# Fitting a minibinder to a HEPN domain, one side chain at a time

A surface that mixes oily side chains, exposed backbone and charges of both signs poses an awkward chemical problem. A binder has to cover the hydrophobic parts while compensating any polar group it takes out of water. The target here, a HEPN domain-containing protein from Synechococcales, presents such a surface across its helices and loops, and a 76-residue minibinder meets it with two helices.

All structures and outcomes below are computed, and none has been confirmed by experiment.

Target sequence: MGGGWILRSHCMAPAETSSGFLRIAHRDLRTAMAMADPSLFEESTWGFHLQQAIEKTLKAWLLVLTPEQPPFSHNLRLLFQMLRDQGAAVEPFLGLSRFTLFAVVWRYDEEPELEHLDRAAWNQLCADLHAHVAALIP

Starting binder: GLEGMTREELKKRAFRDMSALARDIRAKGSGKYPDLTDRLMAVYEHVLQYGLNNPPILREAIRKVAALRREFDALN

The predicted pose of the binder on its target:
Amino acid sequence: MGGGWILRSHCMAPAETSSGFLRIAHRDLRTAMAMADPSLFEESTWGFHLQQAIEKTLKAWLLVLTPEQPPFSHNLRLLFQMLRDQGAAVEPFLGLSRFTLFAVVWRYDEEPELEHLDRAAWNQLCADLHAHVAALIP
Amino acid sequence: GLEGMTREELKKRAFRDMSALARDIRAKGSGKYPDLTDRLMAVYEHVLQYGLNNPPILREAIRKVAALRREFDALN
Repeated sequence: MGGGWILRSHCMAPAETSSGFLRIAHRDLRTAMAMADPSLFEESTWGFHLQQAIEKTLKAWLLVLTPEQPPFSHNLRLLFQMLRDQGAAVEPFLGLSRFTLFAVVWRYDEEPELEHLDRAAWNQLCADLHAHVAALIP
Repeated sequence: GLEGMTREELKKRAFRDMSALARDIRAKGSGKYPDLTDRLMAVYEHVLQYGLNNPPILREAIRKVAALRREFDALN
């Protein structure tokens, strides 16, 4: 029963399609949902995973609208603006752009809870975004 | 100065300074400083793409973050 080198390496193909980005985003969203308890998980850790879920969902949305690969960017404001420029109705989700700076993580410091965000509410808005984009894929 | 630091020292300093500024911007209100946020993210992304093994890029990132820190501090 060896098997210690199973594919943590996911297939590179998922990051190249809208469906692939959505699957990876869903994994990040489930991680963020599991981190809703502030007594167990630092806000920066929760927010980092939610930021990744949002980013990948927005990249999936861009791939629905254009064949071009999404930019190398963690800036959610930029991604939302690109979607708006392509005609996407982003307004219900724009509040999620507040998570942009959670992408910037320093590994050696613990970060106490700074903002006291309502994790259940923000997780749900991201889930709503994910569902919205999933419905756009045939 | 920065010219005497090793690559690992420069990398640690760059990420520490970027993270500290990101943290302080968040503490004042996520979304209140979109221009500073965009410019900090541009520095961060450039370091991730090109700077991890490139001392000149890391030194420039440290200088840019210091400048962004001064702008942020001036705005309070």

In the starting model, the binder's first helix runs past target W106, L101, E111 and E115. Its second helix also reaches L101 and lies along the target loop from F72 to N75. Each mutant makes one substitution in the running best, which is initially this starting design.

## 1. E to M at position 45

Changing E to M at position 45 makes predicted affinity decrease sharply. The original glutamate, on the second helix, rests against target F72 and S73 and forms hydrogen bonds with S73 and the backbone of H74. The mutant cannot be placed reliably on the target, so its contacts are unknown. A long, nonpolar side chain may be a poor match for this loop's polar groups. Glutamate stays.

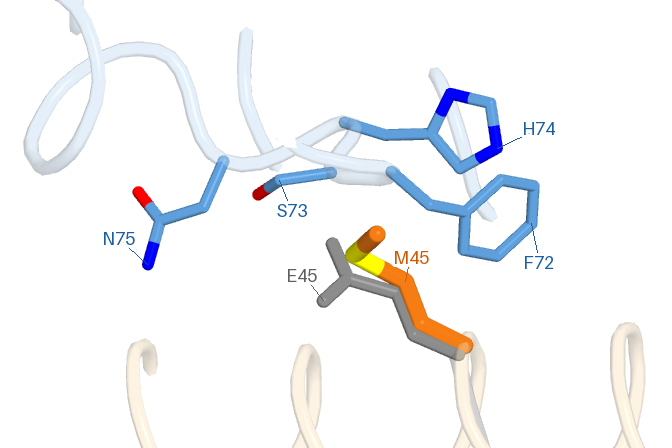
E to M at position 45, with the mutant laid onto the earlier pose, showing the old side chain in gray, the new one in orange and target F72 to N75 in blue. Only one of the repeated predictions is pictured each time, with dashes for its possible hydrogen bonds; only those that persist from model to model count as bonds in the text.

## 2. Y to Q at position 44

With Y to Q at position 44, the modelled interaction gets much weaker. This second-helix tyrosine lies against target A103 and V104 and hydrogen-bonds to the A103 backbone. Glutamine preserves that bond and the V104 contact but loses the packing against A103. The broad aromatic ring apparently supplies something a hydrogen bond alone cannot, and tyrosine is retained.

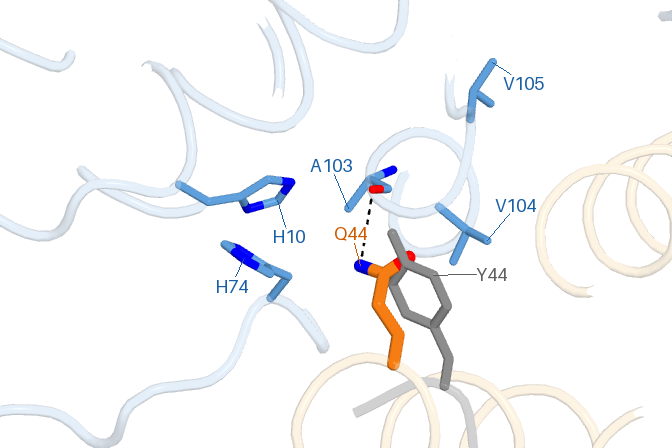
Y to Q at position 44, with target H74, A103, V104 and V105.

## 3. E to H at position 45

The substitution E to H at position 45 makes the modelled interface deteriorate. Histidine touches target S73 and H74 and keeps the bond to the H74 backbone, but gives up the S73 hydrogen bond and the F72 contact. Binder Y44 also loses its packing against target A103. A bulky, mostly neutral ring seems to fit this loop less well than glutamate, which remains.

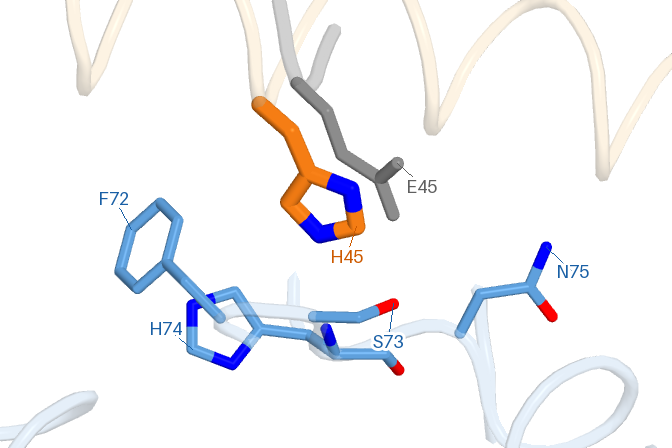
E to H at position 45, beside target F72, S73, H74 and N75.

## 4. G to T at position 4

After G to T at position 4, predicted affinity is essentially unchanged. The position lies in a loop near the binder's N terminus, where neither residue makes lasting contact with the target. Binder Y44 picks up a contact with target H74, without evident benefit. The starting design is still the running best.

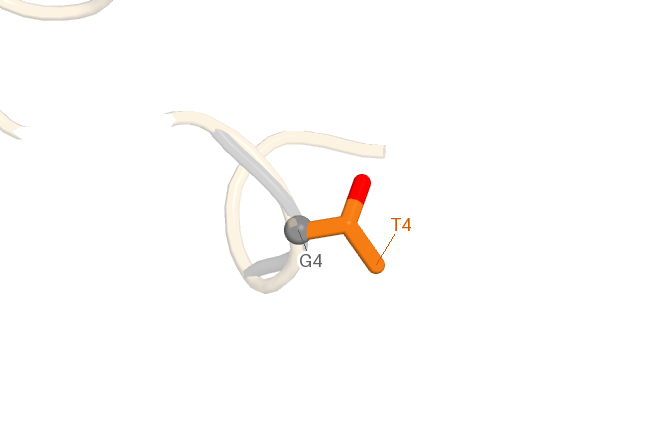
G to T at position 4, with the old binder laid onto the new pose and no target residue near enough to draw.

## 5. R to E at position 23

For R to E at position 23, predicted affinity decreases steeply. The arginine extends from the first helix to lie against target E111 and L114, whereas glutamate only grazes E111, P112 and E113. Binder R26 loses its salt bridge to target E115 too, and new hydrogen bonds from binder R26 and S30 do not compensate. The likely cause is repulsion between the new carboxylate and an acidic target loop. Arginine stays.

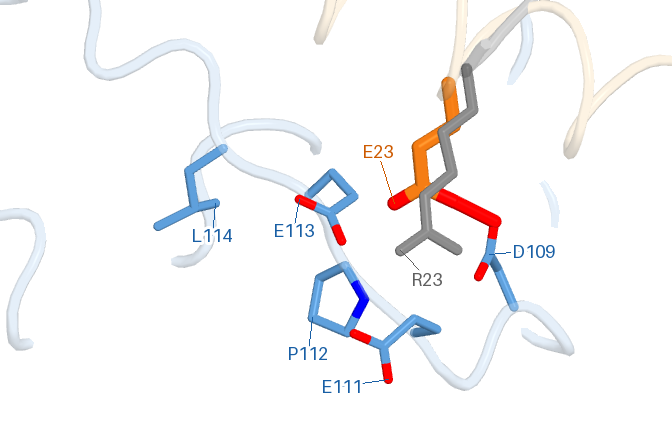
R to E at position 23, with target D109, E111, P112, E113 and L114.

## 6. G to E at position 31

Changing G to E at position 31 makes the modelled interaction stronger. Glycine, in the loop between the two binding helices, has no steady partner on the target. Glutamate just reaches target R98, while elsewhere binder R23 gains a salt bridge to target E111 and binder E45 loses touch with target F72.

Attraction to the positive R98 is a plausible explanation, although the direct contact is faint. This mutant becomes the running best.

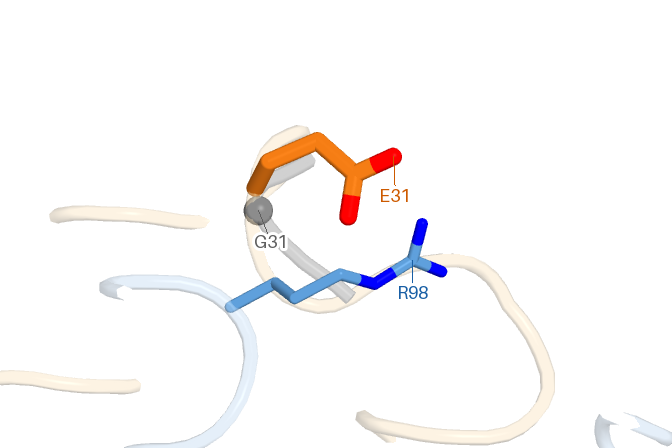
G to E at position 31, with target R98.

## 7. L to Y at position 40

With L to Y at position 40, the modelled interface deteriorates. Leucine, on the second helix, only brushes target L101, and tyrosine settles against both L101 and V104. The binder's connecting loop gains contacts as well, but binder A22, R23 and T37 lose theirs with target L101, L114 and T100, respectively. The larger ring may disturb the seating of both helices, and leucine is kept.

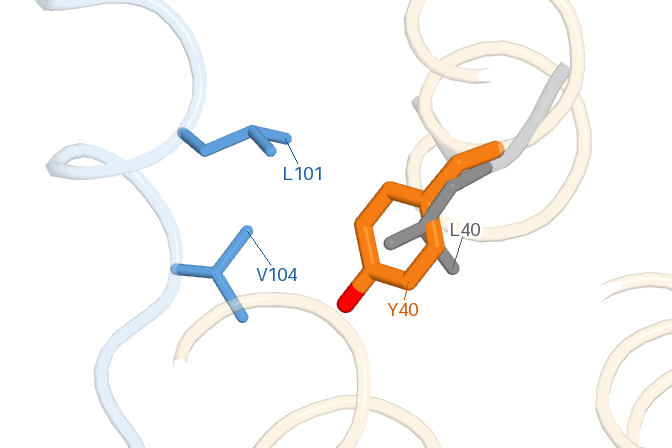
L to Y at position 40, beside target L101 and V104.

## 8. F to L at position 15

Predicted affinity holds steady after F to L at position 15. Both side chains lean on target W106 from the first helix, suggesting that an aliphatic group serves about as well as an aromatic one. The salt bridge between binder R23 and target E111 disappears at no clear cost. The running best keeps phenylalanine.

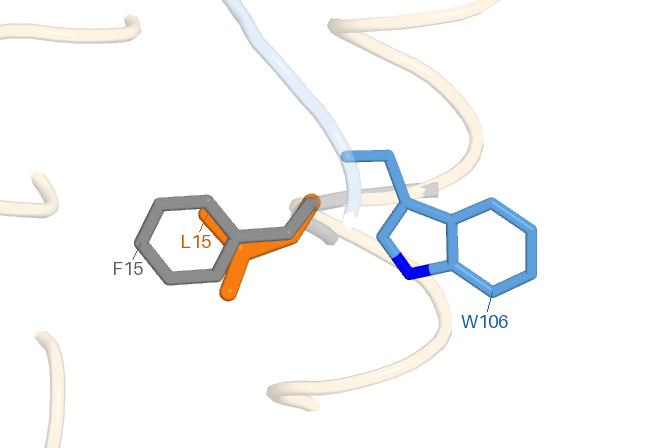
F to L at position 15, with target W106.

## 9. R to L at position 16

The substitution R to L at position 16 leaves the modelled interaction about as strong as before. Leucine takes over arginine's contact with target W106, so this first-helix position does not appear to need a positive charge. The substitution is not carried forward.

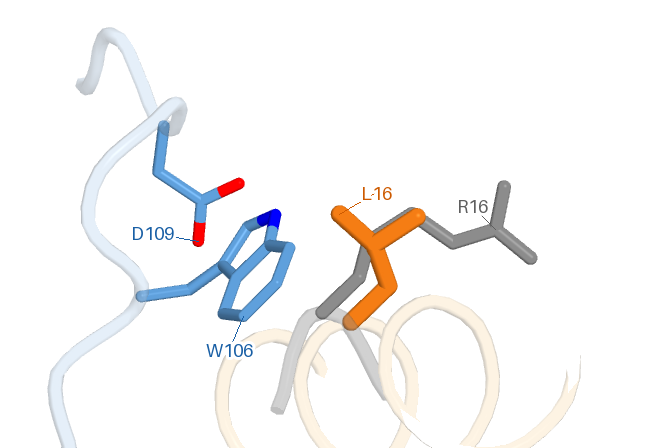
R to L at position 16, with target W106 and D109.

## 10. E to S at position 45

For E to S at position 45, predicted affinity stays about level. In the running best, glutamate hydrogen-bonds to target S73 and the backbone of H74 and N75. Serine merely skims F72, S73 and H74.

The contacts do not explain why losing those bonds costs so little. Perhaps a small polar residue leaves the loop hydrated where methionine and histidine crowd it, though those were tested without binder E31. The running best is unchanged.

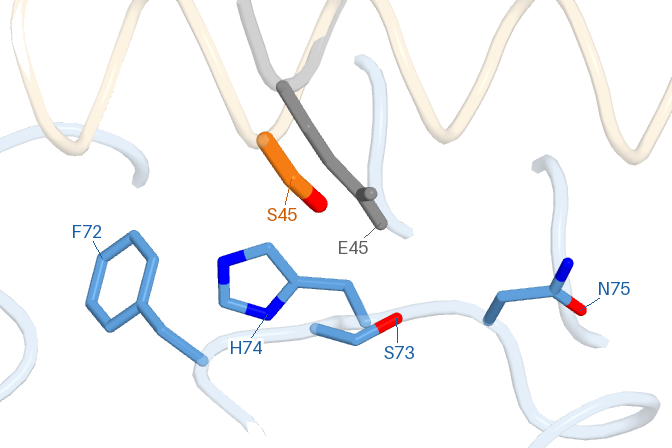
E to S at position 45, beside target F72 to N75.

## 11. R to H at position 26

The modelled interaction gets weaker with R to H at position 26. Arginine does double duty on the first helix, lying across target L101 and F102 while forming a salt bridge with E115. Histidine preserves the hydrophobic contacts but not the bridge. Binder K12 also loses contact with target W106, and binder E45 its bond to the target N75 backbone. Arginine's reach and charge probably both matter, and it stays.

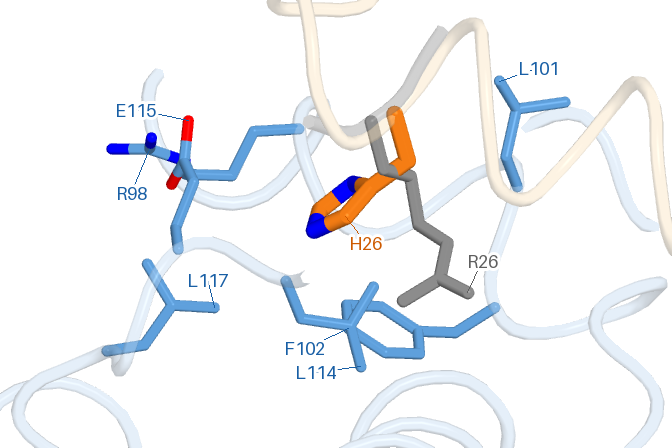
R to H at position 26, with target residues including L101, F102 and E115.

## 12. R to E at position 23

Made this time alongside binder E31, R to E at position 23 again causes a large decrease in predicted affinity. Arginine's salt bridge to target E111 and its contact with L114 give way to a glancing touch on P112. Once more, binder R26 loses its bridge to target E115. The repeat supports the idea that this acidic loop repels a carboxylate, and arginine is retained.

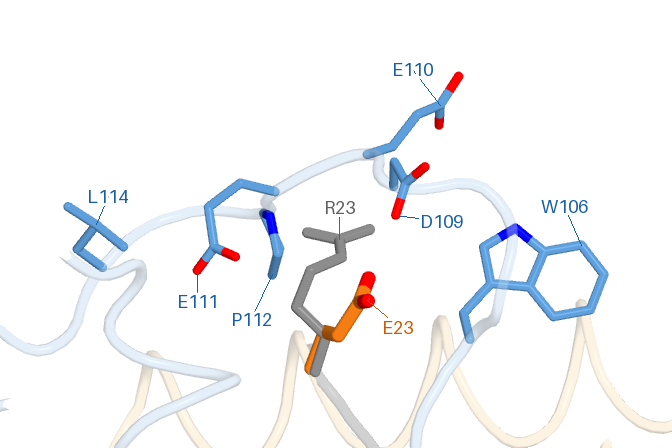
R to E at position 23, with target D109, E110, E111, P112 and L114.

## 13. E to D at position 45

With E to D at position 45, predicted affinity increases. Aspartate carries the same charge on a side chain one methylene shorter. It keeps the hydrogen bonds to target S73 and the H74 backbone, drops the one to the N75 backbone and gains one to the H74 side chain. Binder R23 loses its salt bridge to target E111.

The shorter, less flexible arm may position its carboxylate better against the loop. This mutant, carrying both E31 and D45, becomes the running best.

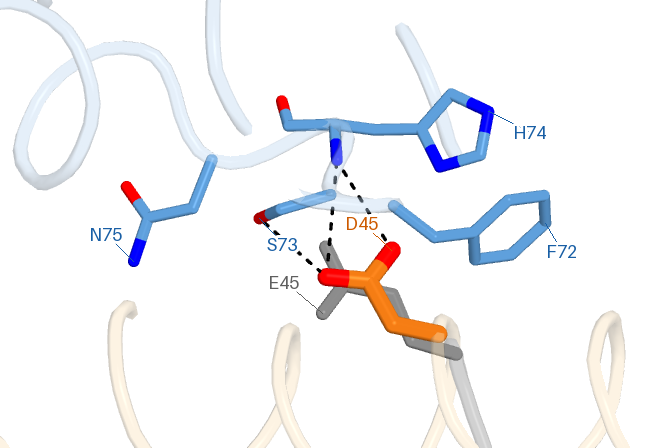
E to D at position 45, with target F72, S73, H74 and N75.

## 14. R to E at position 13

Changing R to E at position 13 makes no real difference to the modelled interface. Although it sits on the first helix, neither residue holds a contact with the target, which probably explains why the charge reversal is tolerated here and costly at position 23. Arginine remains.

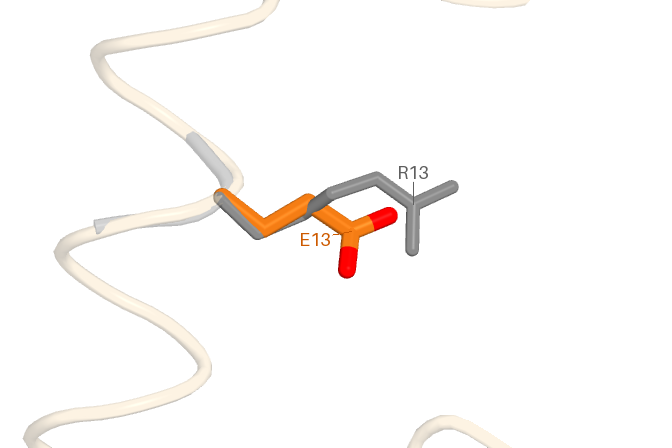
R to E at position 13, with no target residue close enough to draw.

## 15. R to Y at position 16

After R to Y at position 16, predicted affinity is much the same. Tyrosine does not maintain arginine's contact with target W106, and binder R23 loses a salt bridge to target D109. Together with the leucine mutant, this suggests that position 16 contributes little. The running best stands.

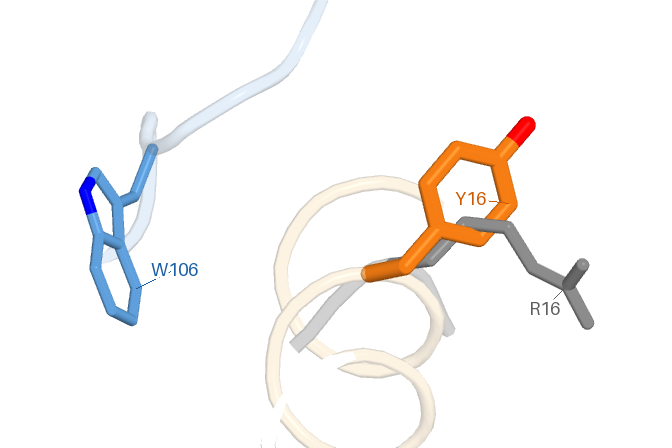
R to Y at position 16, with target W106.

## 16. K to L at position 12

The modelled interaction keeps about the same strength with K to L at position 12. Both first-helix residues touch target W106, so lysine's hydrocarbon stem presumably offers much the same surface as leucine. The substitution is not adopted.

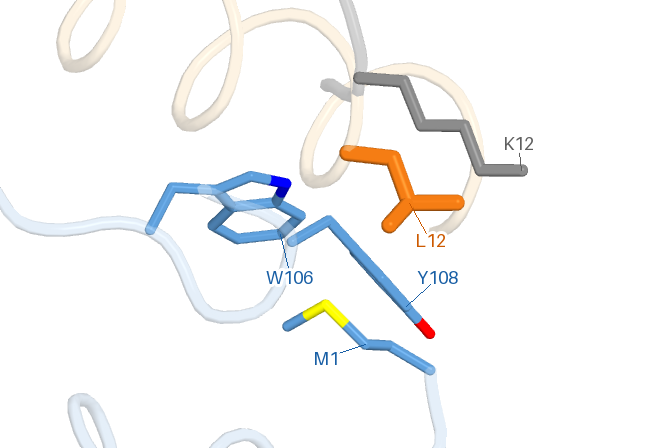
K to L at position 12, with target M1, W106 and Y108.

## The overall best design

Mutant 13 ranks highest, combining G to E at position 31 with E to D at position 45. Its predicted affinity is far higher than that of the starting design, and its interface is modelled with confidence. In this complex, binder E31 forms a salt bridge with target R98.

Final binder: GLEGMTREELKKRAFRDMSALARDIRAKGSEKYPDLTDRLMAVYDHVLQYGLNNPPILREAIRKVAALRREFDALN

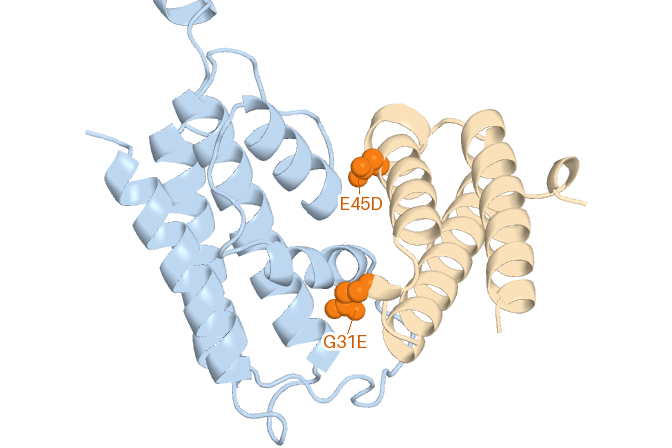
The whole final complex, with the target in pale blue, the binder in pale orange and the side chains that differ from the start as orange spheres.

## What this target wants from a binder

The predictions favor a hydrophobic center bordered by matched charges. Binder A22, I25, T37 and M41 cover the target's surface around L101, S19 bonds to the target's W106 backbone, and D38 pairs with target R77, although no mutant tests these positions. At position 44, an aromatic ring against target A103 and V104 is strongly preferred to glutamine.

Around that center, the models favor long, positive side chains at binder positions 23 and 26, facing target D109, E111 and E115, and a carboxylate at position 31, facing target R98. Position 45 does best with a short acidic side chain that bonds to target S73 and H74. Binder positions 4, 12, 13, 15 and 16 tolerate the substitutions tried.

The predictions argue against a negative charge at position 23, histidine at 26, a large ring at 40 and bulky, uncharged residues at 45. Added contact at one position is worth little if it unsettles the rest of the modelled interface.